Side chains at an antibody interface with a DUF982 protein

The starting design is an antibody Fv that sits against a strand and neighbouring loops of its target, a DUF982 domain-containing protein from Phyllobacterium. All structures and binding effects described here come from computation, and none has been measured.

Target sequence: MRRLRFESVTVETRHVGRYRVIASVDAAADFLAHDWPTEKGPIHLRARIACLDALENALSADEAREAFIEAAKESGILIRDDR

Starting design: VH: QVQLVQSGAEVKKPGSSVKVSCKASGGSLSNAAIGWVRQAPGQGLEWVGSVLSILDFTNYARKFQGRVTITADKSSNIAYMELTSLRFEDTAVYYCARGGEYERSGNDIWFRPELPVWGQGTTVTVSS VL: QSALTQPPSASGSPGQSVTISCTGTYNNNIDLNTVSWYQQHAGKVPKLMIFEVNKRPSGVPDRFSGSKSGNTASLTVSGLQAEDEADYYCSSVKRMQPPGVFGGGTKLTVL

Residues are numbered sequentially along each chain, without an antibody numbering scheme. Binder residues carry the label VH or VL.

CDR-H3 runs alongside the target's strand, with VH N107, VH I109 and VH F111 forming backbone hydrogen bonds to target V21, Y19 and G17, respectively. Between them, VH D108 forms a salt bridge with target R20 and VH W110 lies against target R18. CDR-H2 covers target T10, Y19, I79 and R80, with a salt bridge from VH D56 to that arginine. VL surrounds target V16, while VL R95 pairs with target E12 and VL M96 reaches target G76 and I77. Each variant is built on, and compared with, the best design so far, called the parent sequence.

1. The edits are F to Y at VH position 57 and F to W at VH position 111. VH F57 rests on target I79, while VH F111 lies against target Y19 and bonds to the backbone of G17. Predicted binding after these edits is weaker, so the parent sequence stays. The tyrosine reaches target T10 and D81 as well as I79, and the tryptophan keeps the old interactions while also pressing on G17. Larger rings can evidently touch more without fitting better, though this variant cannot show which edit is responsible.

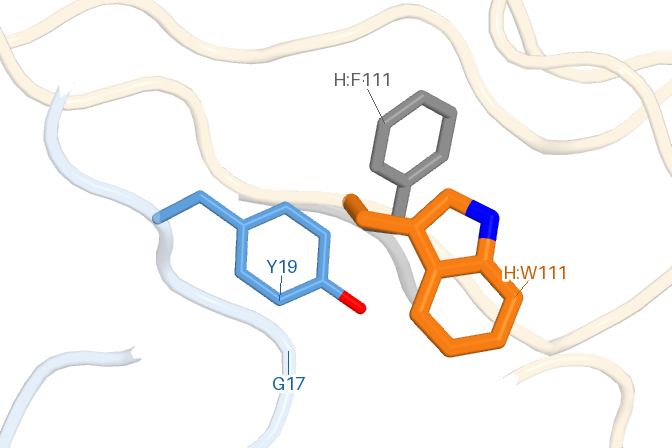
F to W at VH position 111 beside target G17 and Y19, with the old side chain gray, the new one orange and the target's residues blue. Here and below, any dashes link polar atoms that lie close in one sampled model; only those that persist from model to model count as bonds in the text.

2. This variant combines I to Q at VH position 54 with D to G at VL position 31. VH I54 only grazes target R80, and VL D31 sits against target V16. According to the prediction, the variant binds about as well as the parent sequence, which is retained. The glutamine finds no lasting partner, the glycine just brushes V16, and VH F57 now meets target R80. Both old side chains may contribute little, although opposing effects could also cancel.

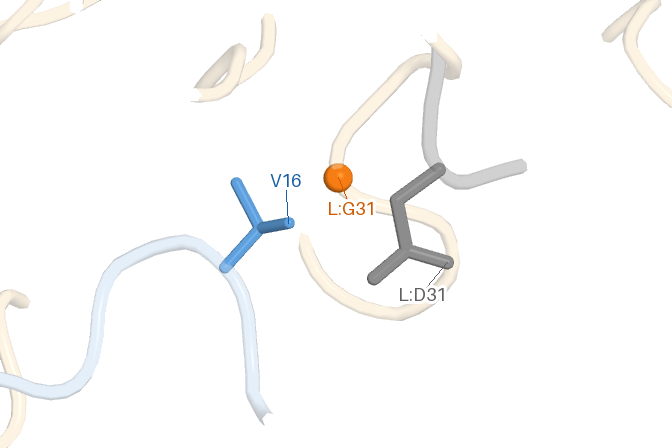
D to G at VL position 31, shown with target V16.

3. The edit is V to E at VL position 93, where the valine touches target V16. Our model suggests that this has little effect on recognition of the target, and it is not kept. The glutamate still contacts V16, and elsewhere VH I54 gains a backbone hydrogen bond with target R80. Glutamate may be tolerated because its methylene groups can meet the valine while its charge stays in solvent.

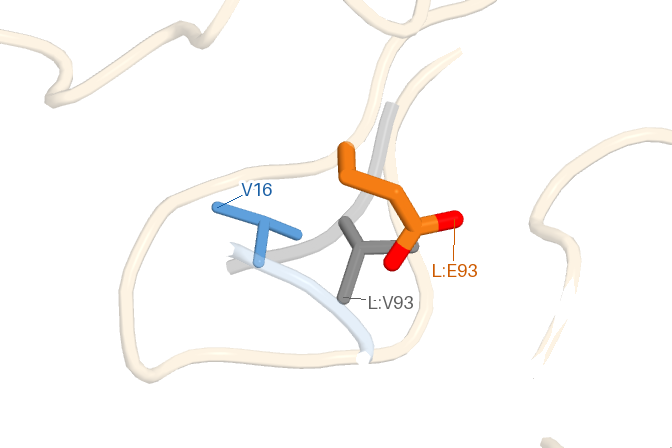
V to E at VL position 93, shown with target V16.

4. Here W goes to L at VH position 110, and T to L at VL position 34. VH W110 lies against target R18, and VL T34 against target V16. The predicted consequence is strengthened binding, and both edits enter the parent sequence. Each leucine keeps its predecessor's partner. Leucine offers V16 a more hydrophobic neighbour than threonine does, and it may fit along the aliphatic stem of R18 more easily than a bulky indole. Either explanation is plausible, but the gain belongs to the pair.

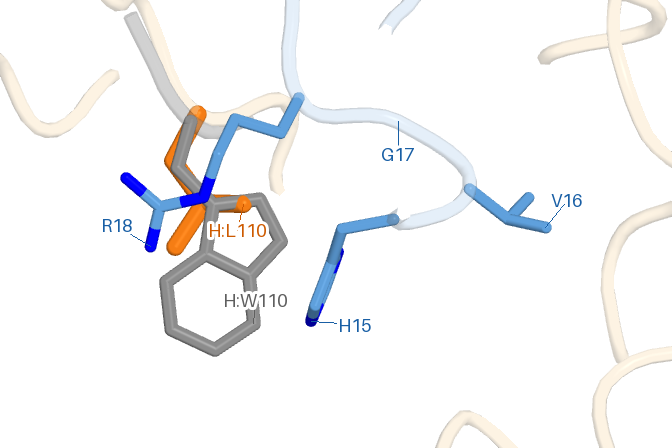
W to L at VH position 110, with target H15, V16, G17 and R18.

5. The edit is I to D at VH position 109, whose backbone hydrogen-bonds with that of target Y19. In the model, it appears to impair binding severely, and it is discarded. No reliable pose emerges, so there are no new contacts to read. Aspartate has the same backbone groups as isoleucine, but it is less suited to strand conformations and would put a charge close to target Y19 and V21. Either property could unsettle the pairing.

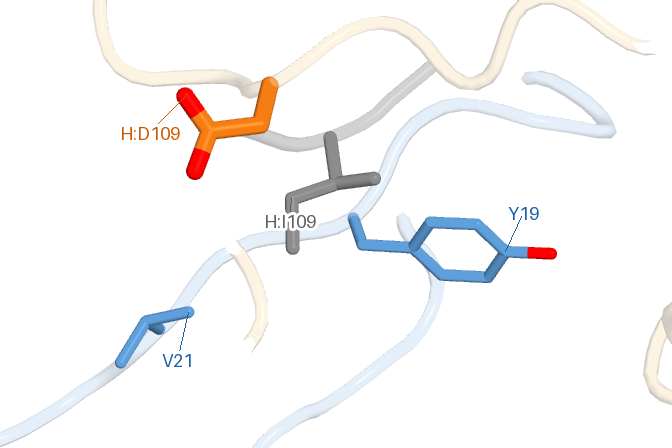
I to D at VH position 109, with target Y19 and V21.

6. The edit is D to L at VH position 108. In the current parent sequence, this aspartate lies against target R18 and R20 and forms salt bridges with both. Binding after the edit is computed to be much weaker, and the aspartate stays. The model cannot place the variant with confidence. Leucine has a similar branched shape but no charge, so the likely cause is that the arginines lose their acidic partner.

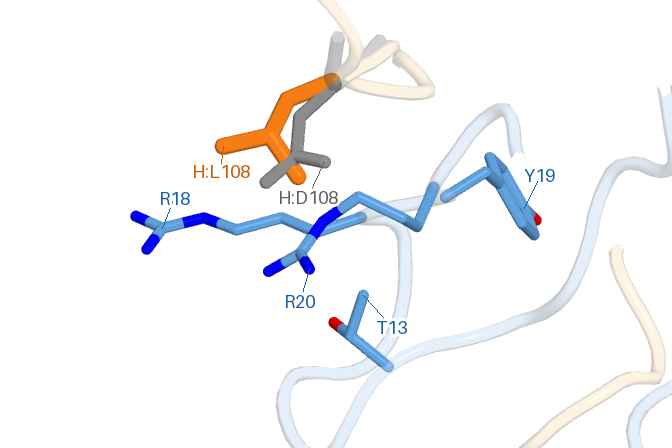
D to L at VH position 108, with target T13, R18, Y19 and R20.

7. This variant pairs D to L at VH position 108 with I to D at VH position 109. The old residues supply the salt bridges to target R18 and R20 and the backbone bond to Y19, respectively. According to the prediction, it binds far worse than the parent sequence, and neither edit is kept. Its pose is uncertain. The loop retains its net charge, but neighbouring side chains in a strand point opposite ways, so the shifted aspartate probably cannot serve the same arginines.

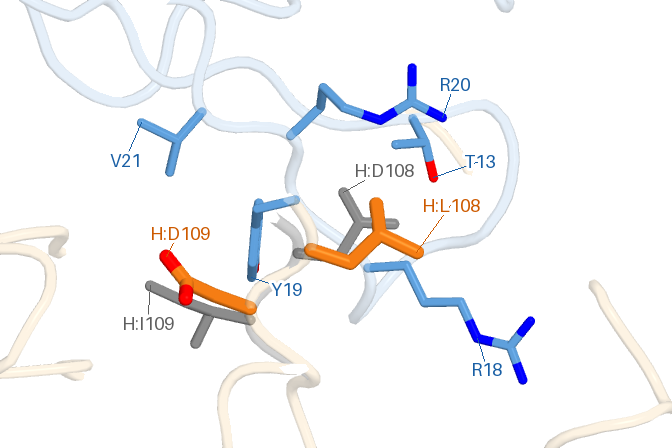
I to D at VH position 109 and D to L at VH position 108, with target T13, R18, Y19, R20 and V21.

8. The edit is D to A at VH position 108, again replacing the partner of target R18 and R20. Our model suggests that this greatly hinders recognition, so the parent sequence is unchanged. No dependable arrangement of the complex is found. Alanine is too small to crowd the site, which makes the missing carboxylate the simplest explanation for both the alanine and leucine results.

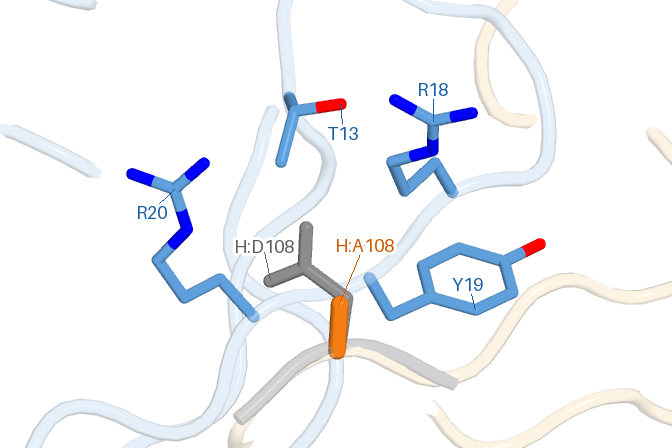
D to A at VH position 108, with target T13, R18, Y19 and R20.

9. The edits are I to R at VH position 109 and V to A at VL position 93. VH I109 pairs with the backbone of target Y19, and VL V93 touches target V16. The expected consequence is roughly preserved binding, and neither edit is adopted. The arginine keeps the backbone bond, the alanine hardly reaches V16, and VL P98 now contacts target Y19. VH position 109 can therefore hold a charged residue, at least in this combination, perhaps because arginine's long stem carries its charge clear of the interface.

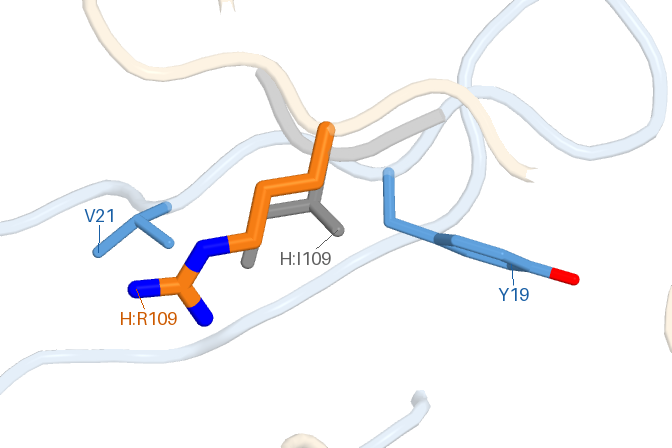
I to R at VH position 109, with target Y19 and V21.

10. The edit is F to Y at VH position 57 alone, where the ring rests on target I79. As modeled, it appears to leave binding essentially unaffected, and phenylalanine remains. The tyrosine rests on I79 too, its hydroxyl adding no evident interaction. This points to the tryptophan at VH position 111 as the likelier liability in variant 1, although that edit is not tested alone and the parent sequence has since changed.

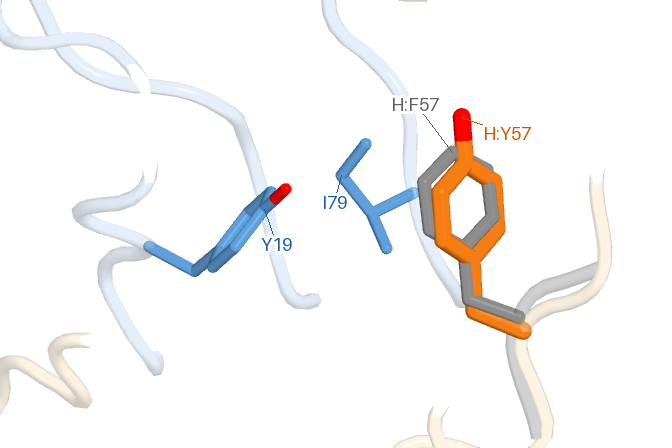
F to Y at VH position 57, with target Y19 and I79.

11. The edit is E to D at VH position 103, a CDR-H3 residue with no persistent contact to the target. Predicted binding after the edit is about the same, and it is not carried forward. The aspartate has no stable partner either. Shortening a side chain that lies away from the target, while keeping its charge, probably disturbs little.

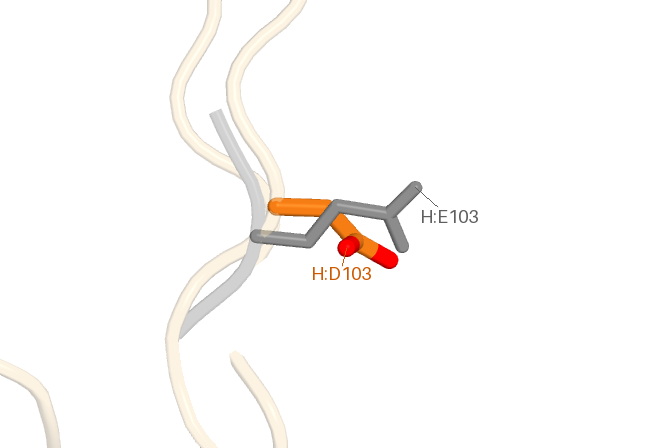
E to D at VH position 103, with no target residue near enough to be drawn.

12. This variant combines N to I at VH position 107 with D to L at VH position 108. VH N107 bonds to the backbone of target V21, and VH D108 pairs with target R18 and R20. According to the prediction, it binds much worse than the parent sequence, and it is set aside. The model settles on no trustworthy pose. The leucine edit alone produces a similar loss, so this result says little about the isoleucine.

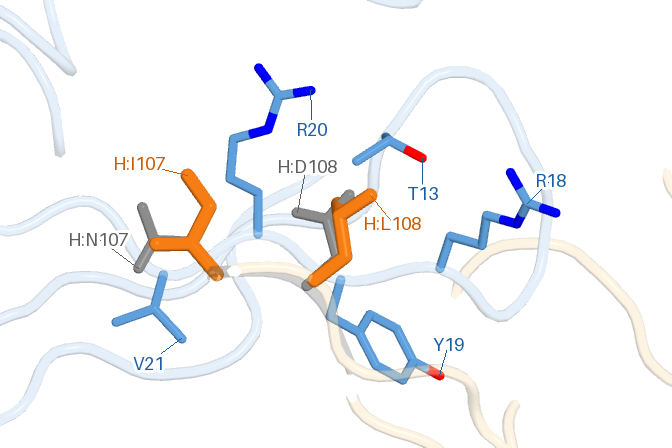
D to L at VH position 108 and N to I at VH position 107, with target T13, R18, Y19, R20 and V21.

13. The edit is I to L at VH position 109, the backbone partner of target Y19. Our model suggests that recognition is largely unaffected, and isoleucine is retained. Leucine preserves the backbone bond. Isoleucine, leucine and arginine all have a substantial nonpolar portion and suit a strand better than aspartate does, which may explain why they are accepted here.

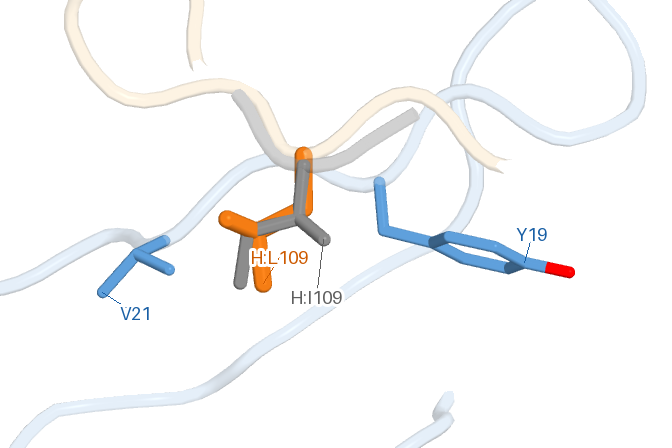
I to L at VH position 109, with target Y19 and V21.

14. The edits are A to K at VH position 32 and D to L at VH position 108. VH A32, in CDR-H1, makes no regular contact with the target, whereas VH D108 bridges target R18 and R20. The computed consequence is sharply weakened binding, and both edits are dropped. The complex has no well-defined pose. Losing the aspartate is enough to account for this, and any effect of the lysine is hidden.

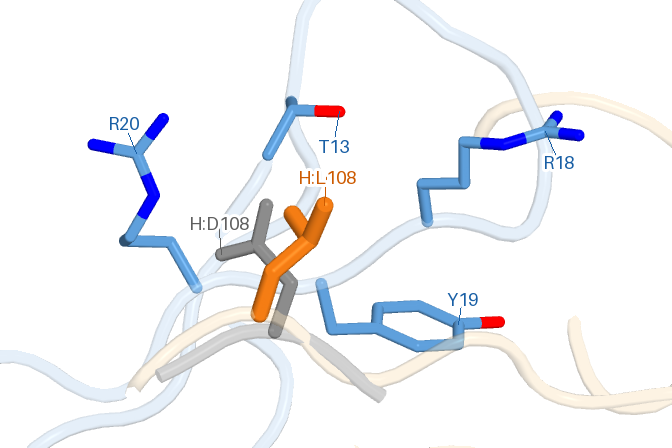
D to L at VH position 108, with target T13, R18, Y19 and R20.

15. Here N goes to I at VH position 107, and I to D at VH position 109. The old residues form backbone bonds with target V21 and Y19, respectively. The modeled pair appears to impair binding greatly, and the parent sequence stands. No convincing pose is obtained, even though VH D108 is intact. The result resembles variant 5, so aspartate at VH position 109 is the probable cause.

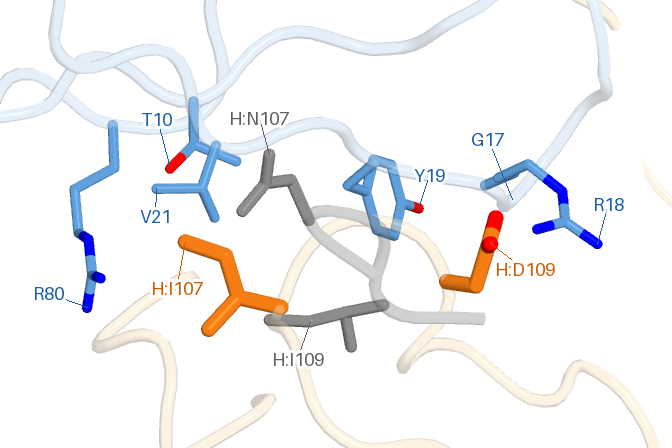
I to D at VH position 109 and N to I at VH position 107, laid onto the parent sequence's pose, with target T10, G17, R18, Y19, V21 and R80.

16. The edit is N to I at VH position 107 alone, where the asparagine bonds to the backbone of target V21. Binding after the edit is predicted to be stronger, and the variant becomes the parent sequence. The isoleucine keeps that bond and adds side-chain packing against target R20. Its beta-branched shape favors a strand, and its nonpolar surface suits an arginine's stem, so both may help. In variants 12 and 15, any such benefit was apparently overwhelmed by the accompanying edit.

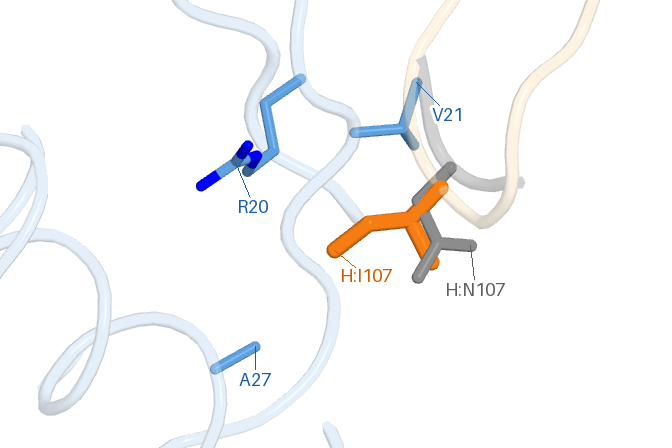
N to I at VH position 107, with target R20, V21 and A27.

The best design overall is variant 16, which carries N to I at VH position 107, W to L at VH position 110 and T to L at VL position 34. It is predicted to bind far better than the starting design, although confidence in its modeled interface is only moderate.

Final design: VH: QVQLVQSGAEVKKPGSSVKVSCKASGGSLSNAAIGWVRQAPGQGLEWVGSVLSILDFTNYARKFQGRVTITADKSSNIAYMELTSLRFEDTAVYYCARGGEYERSGIDILFRPELPVWGQGTTVTVSS VL: QSALTQPPSASGSPGQSVTISCTGTYNNNIDLNLVSWYQQHAGKVPKLMIFEVNKRPSGVPDRFSGSKSGNTASLTVSGLQAEDEADYYCSSVKRMQPPGVFGGGTKLTVL

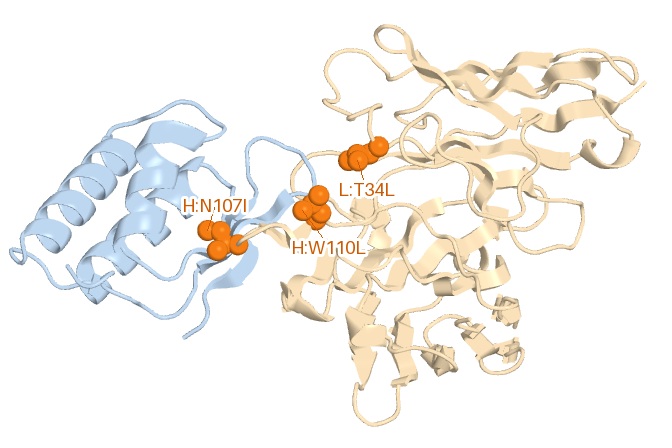
The whole final complex, with the target pale blue, the binder pale orange and the side chains that differ from the start as orange spheres.

For this target, the predictions favor a CDR-H3 that pairs through its backbone with target G17, Y19 and V21 and holds an aspartate at VH position 108 to engage target R18 and R20. They favor aliphatic side chains around it: isoleucine at VH position 107, isoleucine or leucine at VH position 109, and leucine at VH position 110, the last supported only jointly with leucine at VL position 34 against target V16. VH L55 and VH F111 cover target Y19, and either phenylalanine or tyrosine at VH position 57 suits target I79. VL R95 and VL M96 hold the region around target E12 and I77, though neither is varied here. VH positions 54 and 103 and VL positions 31 and 93 appear tolerant of the edits tried. The predictions argue most strongly against removing the carboxylate at VH position 108 or placing aspartate at VH position 109, and more tentatively against enlarging VH F111 to tryptophan.